# Side-chain substitutions in a minibinder against a DUF3750 protein

The target is a DUF3750 domain-containing protein from an Armatimonadota bacterium, possibly a single domain of it. All structures and binding outcomes here are computed rather than measured.

Target sequence: MMSDSAPPSDAFPSASPVVELWYAPLPPPLSQFAWHHWFVVREGDRADRWEVWQTRNAGGESRGHVVKNLMAPDRPVGGGDSVCLFTWRGDDAESLVRALRRAWENYPFQNVYRAFPGPNSNTFVAWILRRAGLGGDAALLLKRQAIGRGWWLG

Starting design: DEEIRIKMRLLIGLFEAYLKYGRESPDFKKYYAKLSKYMSEEDIEMFLKFSPEELEALIAFFREALAQ

Here is the predicted structure of the unmutated complex.
Amino acid sequence: MMSDSAPPSDAFPSASPVVELWYAPLPPPLSQFAWHHWFVVREGDRADRWEVWQTRNAGGESRGHVVKNLMAPDRPVGGGDSVCLFTWRGDDAESLVRALRRAWENYPFQNVYRAFPGPNSNTFVAWILRRAGLGGDAALLLKRQAIGRGWWLG
Amino acid sequence: DEEIRIKMRLLIGLFEAYLKYGRESPDFKKYYAKLSKYMSEEDIEMFLKFSPEELEALIAFFREALAQ
């Protein structure tokens, strides 16, 4: 079995990754109280959206509730406009990309989903940040509206 | 922020009255009327479509948020 060590395809030059954290309010009635968070990885003209979604194997590239490119990078989820909350570049972005690529095997809740109290989309984002060595960023950036951000810590 | 905290307190009261006594309860009607000043009745009714287990989880979530 070829491991994840196989080089990425280089059909055109790869750019250094930029990783964005996005959120949007959940659909009514929760829109004022709770947000959905996700990552967007940008490499040159390519953008890959990474999130946990409520439906198993919903589309795009998916394994359980973990999905890549189920929807457009900035598409909200029915509760109001999306917001790019933060952007990582350099070593931090590279660490996040490694954590995301390994999430197919390593994320422990890919087959369990509960919108509240979790595990949910915010559980995934918080878990990835900590896996990438960015636990301080998780604590700073994920506010009370990120229901489930600490599900596994409890 | 203060308005959101008021909404959370009223939703807790509404859900507890709903789960214990149902829609005909005077407490339910009181919380519903107060809450209607802060959110649409459509949204209130969408909350009430959650299962009892989901409503209990929301009560716990709102209480935790209010404790901060």

The 68-residue binder gathers side chains from helices 1, 3 and 4 around Phe33, a helical residue of the target. Binder helix 3 also covers target Pro28, Pro29 and Leu30, while helix 4 lies against the loop residues Phe116 and Ile147. Each design is compared with the parent sequence, the best so far. Substituted residues always belong to the binder.

## Phe47→Trp + Phe62→Ile

Phe47 in helix 3 packs against target Pro29, Leu30 and Phe33, and Phe62 in helix 4 also meets Phe33. The design scores below the parent sequence. Its pose is uncertain, so neither the larger ring nor the lost ring can be singled out.

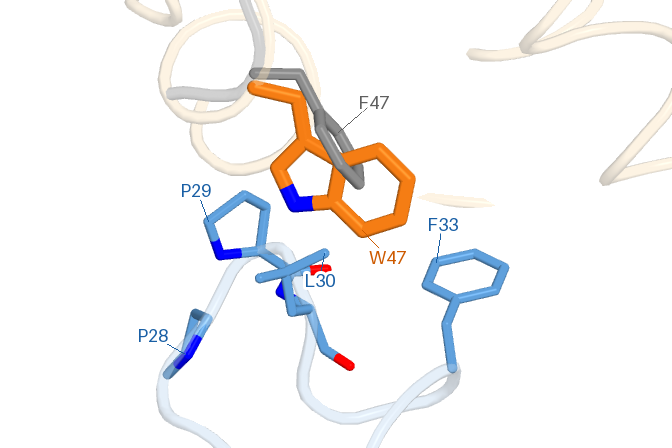
Phe47→Trp (old side chain gray, new orange), laid onto the parent's pose beside target Pro29, Leu30 and Phe33 (blue). Dashes in these pictures mark polar contacts in a single prediction; the text counts only contacts that most of the models share.

## Met46→Arg + Phe47→Tyr

Met46 in helix 3 rests on target Pro28 and Pro29, next to Phe47. Predicted affinity falls sharply, and no reliable pose emerges. Both substitutions bring polar groups to a nonpolar patch, which may be costly.

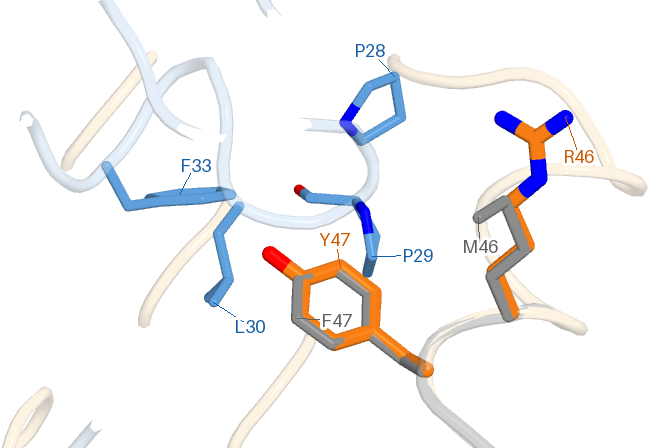
Met46→Arg and Phe47→Tyr, laid onto the parent's pose near target Pro28, Pro29, Leu30 and Phe33.

## Lys7→Thr + Phe50→Leu

Lys7 in helix 1 hydrogen-bonds to target Gln32 and lies against Phe33; the loop residue Phe50 touches Pro29 and Phe116. This design is predicted to bind more weakly. Its placement is unclear, but either smaller side chain could fall short of its partners.

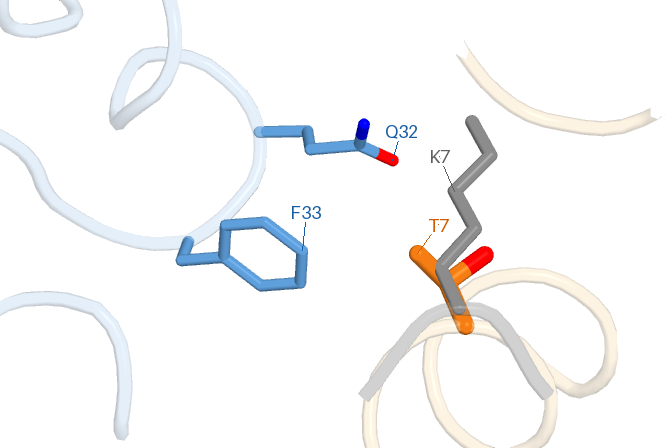
Lys7→Thr with target Gln32 and Phe33.

## Leu11→Met

Leu11 in helix 1 contacts target Phe33. With methionine, predicted affinity is lower. A longer, more flexible chain may fit poorly here, though the pose is too uncertain to tell.

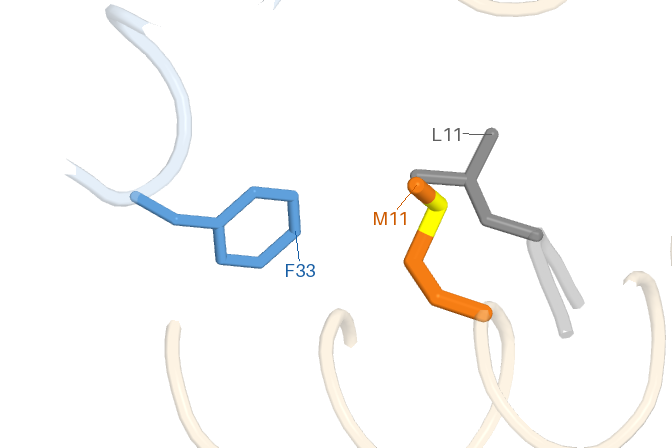
Leu11→Met with target Phe33.

## Met46→Leu + Phe62→Tyr

Met46 covers the target's Pro28 and Pro29, and Phe62 borders Phe33. The pair scores far below the parent sequence and yields no dependable pose. Leucine's branching or tyrosine's hydroxyl could be responsible.

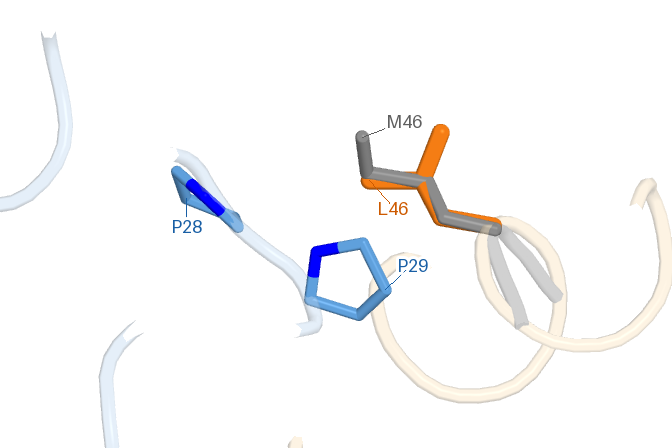
Met46→Leu, laid onto the parent's pose near target Pro28 and Pro29.

## Met46→Gln + Phe61→Trp

Met46 again changes at the proline patch, together with Phe61 in helix 4, which touches only target Ile147. Predicted affinity rises, and this design becomes the parent sequence.

Gln46 keeps contact with Pro29 alone. Trp61 spans target Phe33, Ala34, Arg144 and Ile147 and hydrogen-bonds to the Arg144 backbone. Binder Phe50 also gains target Leu30, and binder Ala57 gains Pro117. The broad indole ring is a plausible source of the gain, although the substitutions are not tested separately.

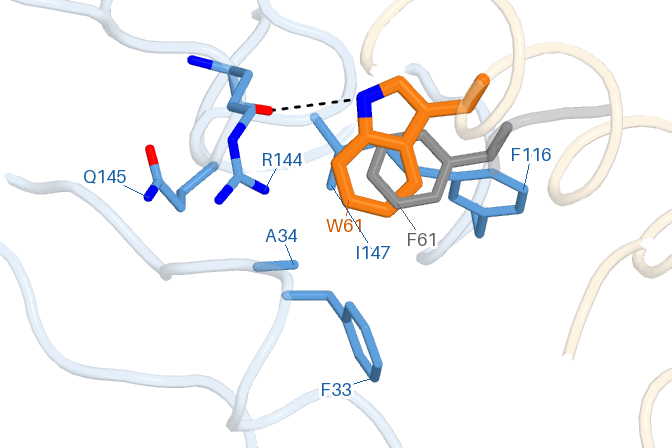
Phe61→Trp among target Phe33, Ala34, Arg144 and Ile147.

## Met39→Ile

Met39, in a binder loop, packs against target Phe33. Predicted affinity is essentially unchanged, and methionine stays. Isoleucine makes the same contact, suggesting that either hydrophobic shape serves.

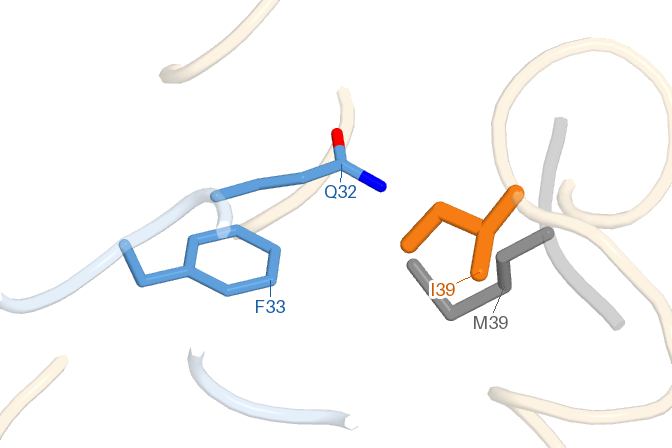
Met39→Ile with target Gln32 and Phe33.

## Leu11→Ala

Leu11 is among the side chains surrounding target Phe33. The alanine design is predicted to bind more tightly and is carried forward.

Ala11 only grazes Phe33, but binder Lys7 gains a hydrogen bond to the target's Gln32 backbone, and Met39 reaches Gln32. There are apparent costs: Trp61 loses its hydrogen bond, Ala57 leaves Pro117, binder Glu53 loses a salt bridge to target Arg114, and binder Arg5 approaches the like-charged Arg144. Given the earlier methionine result, less bulk here may let helix 1 settle better.

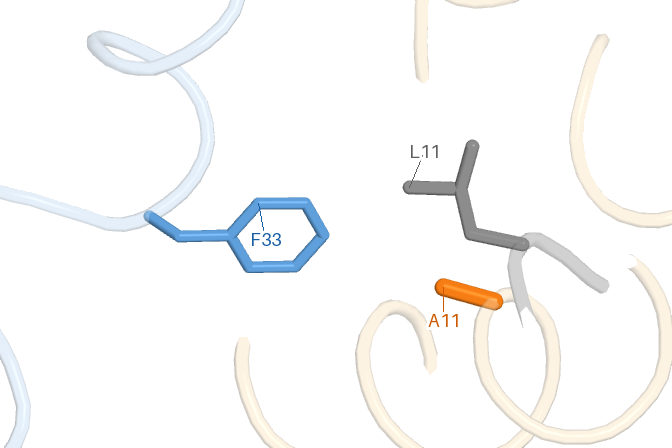
Leu11→Ala with target Phe33.

## Ala65→Glu

Ala65 in helix 4 rests against target Arg144. Glutamate scores above the parent sequence and is retained. It keeps that packing, adds a backbone hydrogen bond to Arg144, and forms salt bridges with target Arg144 and Arg149. Charge complementarity probably explains the gain.

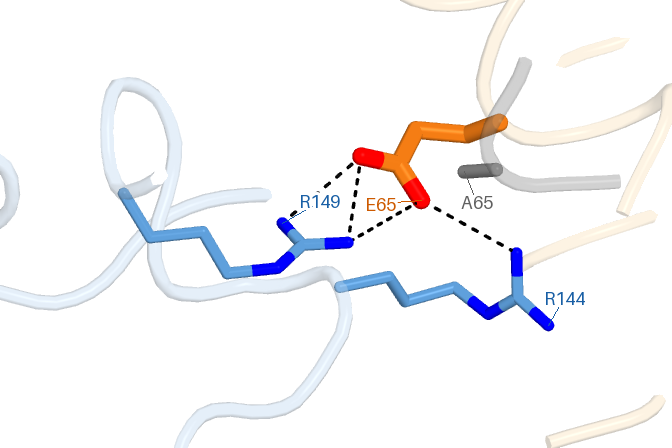
Ala65→Glu with target Arg144 and Arg149.

## Lys7→Gln

Lys7 now hydrogen-bonds to both the side chain and backbone of target Gln32 while packing on Phe33. Predicted affinity is much lower with glutamine. Gln7 still bonds to Gln32 and touches Phe33, but the backbone bond disappears, as do the contacts of binder Met39 with Gln32 and Ile4 with Gln145. Lysine's reach and charged tip seem important.

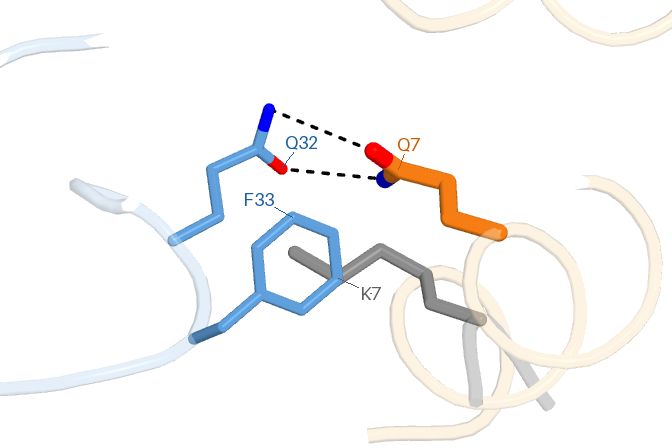
Lys7→Gln with target Gln32 and Phe33.

## Lys7→Val

The same lysine, bonded to target Gln32, becomes short and nonpolar. The design is predicted to bind far more weakly. Val7 preserves packing on Phe33 but cannot hydrogen-bond through its side chain, so packing alone appears insufficient.

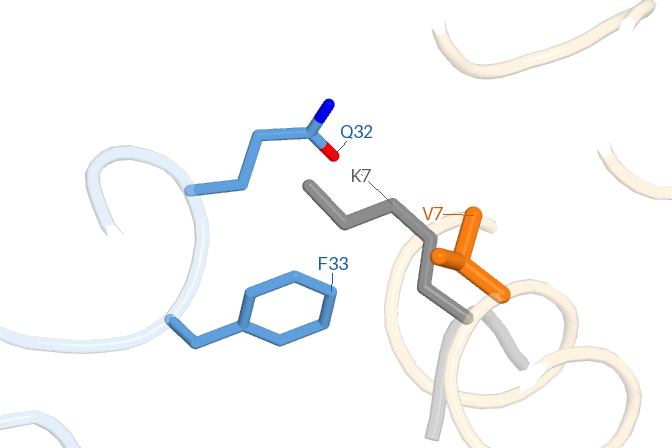
Lys7→Val with target Gln32 and Phe33.

## Ala57→Met + Phe62→Asp

In helix 4, Ala57 sits against target Phe116 and Phe62 against Phe33. Predicted affinity falls steeply. Met57 merely brushes Arg114, Phe116 and Pro117. Asp62 trades Phe33 for a salt bridge with Arg144, while binder Asp1 loses its own bridge to that arginine and Ile4 leaves Phe33 and Gln145. The new ion pair probably cannot repay the lost packing, though either substitution may contribute.

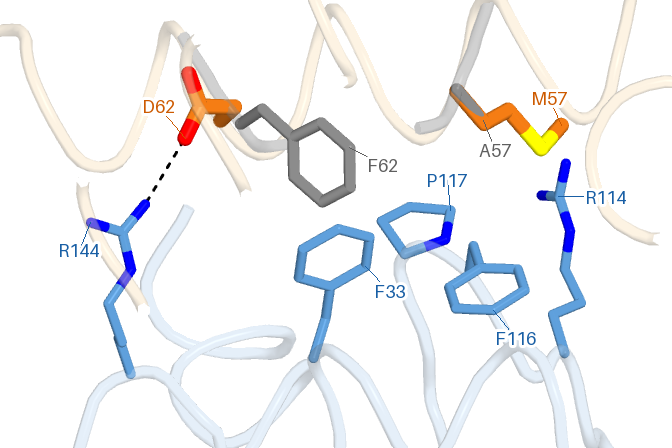
Ala57→Met and Phe62→Asp with target Phe33, Phe116 and Arg144.

## Lys7→Asn + Phe62→Trp

Lys7 and Phe62 both contact target Phe33, with Lys7 also holding Gln32. The design scores well below the parent sequence and has no trustworthy pose. Losing lysine could suffice, as the single substitutions suggest, so tryptophan's effect remains unknown.

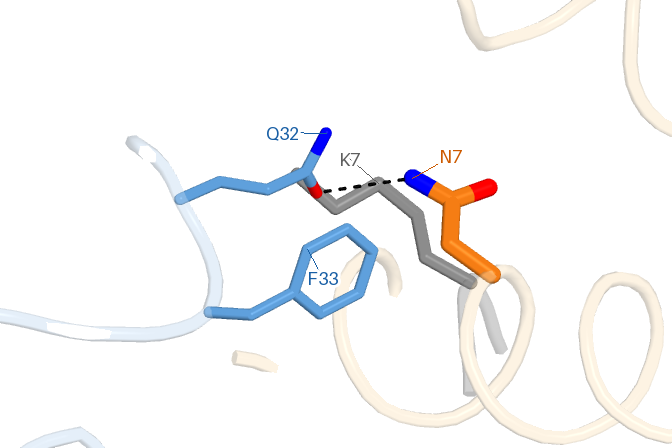
Lys7→Asn with target Gln32 and Phe33.

## Asp1→Lys

Asp1, at the binder's N-terminus, forms a salt bridge with target Arg144. Predicted affinity falls. Lys1 finds no stable partner, consistent with a positive charge being unwelcome beside arginine.

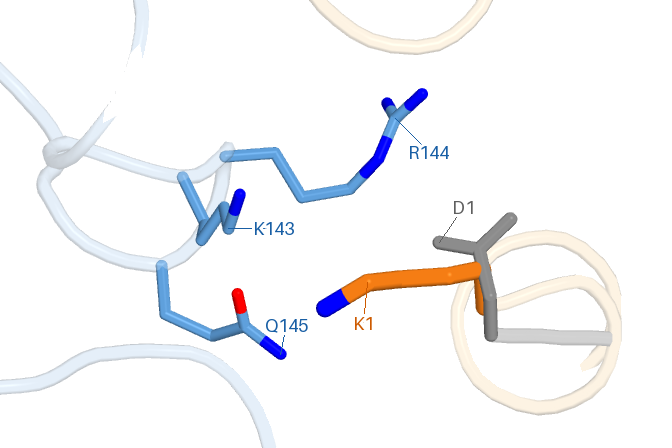
Asp1→Lys near target Lys143, Arg144 and Gln145.

## Glu65→Gly

Glu65 pairs with target Arg144 and Arg149. The glycine design is predicted to bind more weakly. Gly65 scarcely reaches Arg144, and both salt bridges vanish; glycine may also loosen the helix.

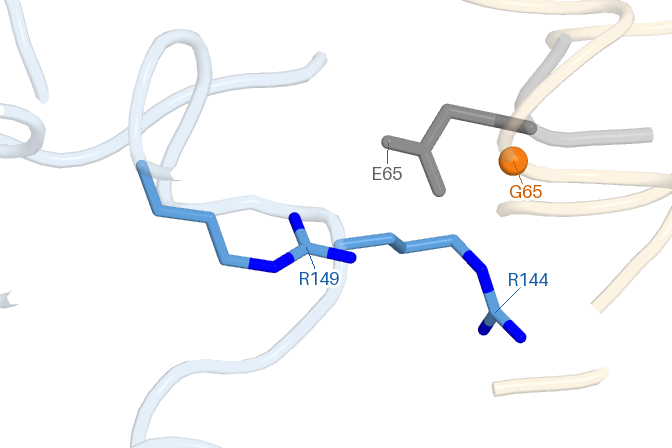
Glu65→Gly with target Arg144 and Arg149.

## Ile4→Leu

Ile4 in helix 1 packs against target Phe33, Arg144 and Gln145. Predicted affinity is higher, and leucine is kept. Its partners are the same, so the contacts do not explain the gain; leucine's greater preference for helices might.

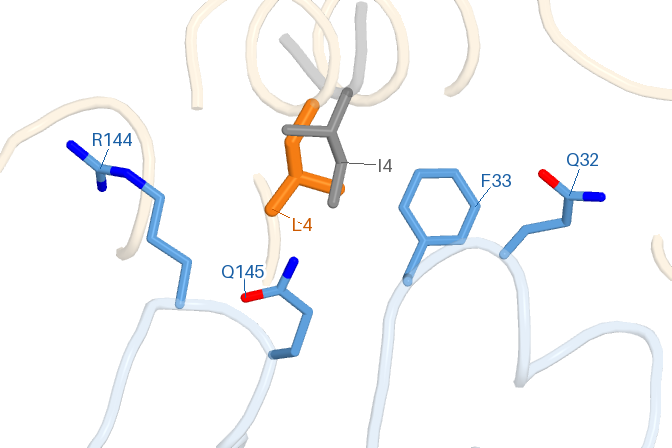
Ile4→Leu with target Phe33, Arg144 and Gln145.

## Ile4→Leu + Leu11→Ala + Met46→Gln + Phe61→Trp + Ala65→Glu

These accumulated substitutions give the best design overall. It is predicted to bind far more tightly than the starting design, with a confidently modelled interface.

Final design: DEELRIKMRLAIGLFEAYLKYGRESPDFKKYYAKLSKYMSEEDIEQFLKFSPEELEALIAWFREELAQ

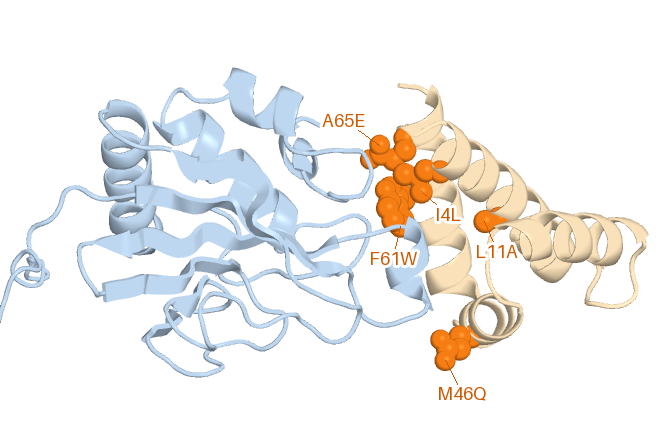
The final complex, with the target pale blue, the binder pale orange and the substituted side chains as orange spheres.

## What the target wants

The predictions favor a hydrophobic enclosure for target Phe33, built from binder Leu4, Met8, Met39, Phe47, Trp61 and Phe62, with a small residue at 11. Isoleucine also serves at 39. Binder Phe47 and Phe50 cover target Pro29 and Leu30, with Gln46 alongside, while Phe50, Glu54, Ala57 and Leu58 meet target Phe116. Trp61 extends the packing to target Ile147.

The favored polar contacts are lysine at 7, reaching the side chain and backbone of target Gln32, and acids at 1 and 65, facing target Arg144 and, from 65, Arg149. Binder Asp43 also bonds to Gln32.

The predictions argue against shortening Lys7, placing methionine at 11, reversing the charge at 1 or removing it at 65. Every design replacing Phe47, Phe50 or Phe62 also scores lower, so these rings are prudent to keep, although each was changed only alongside another residue.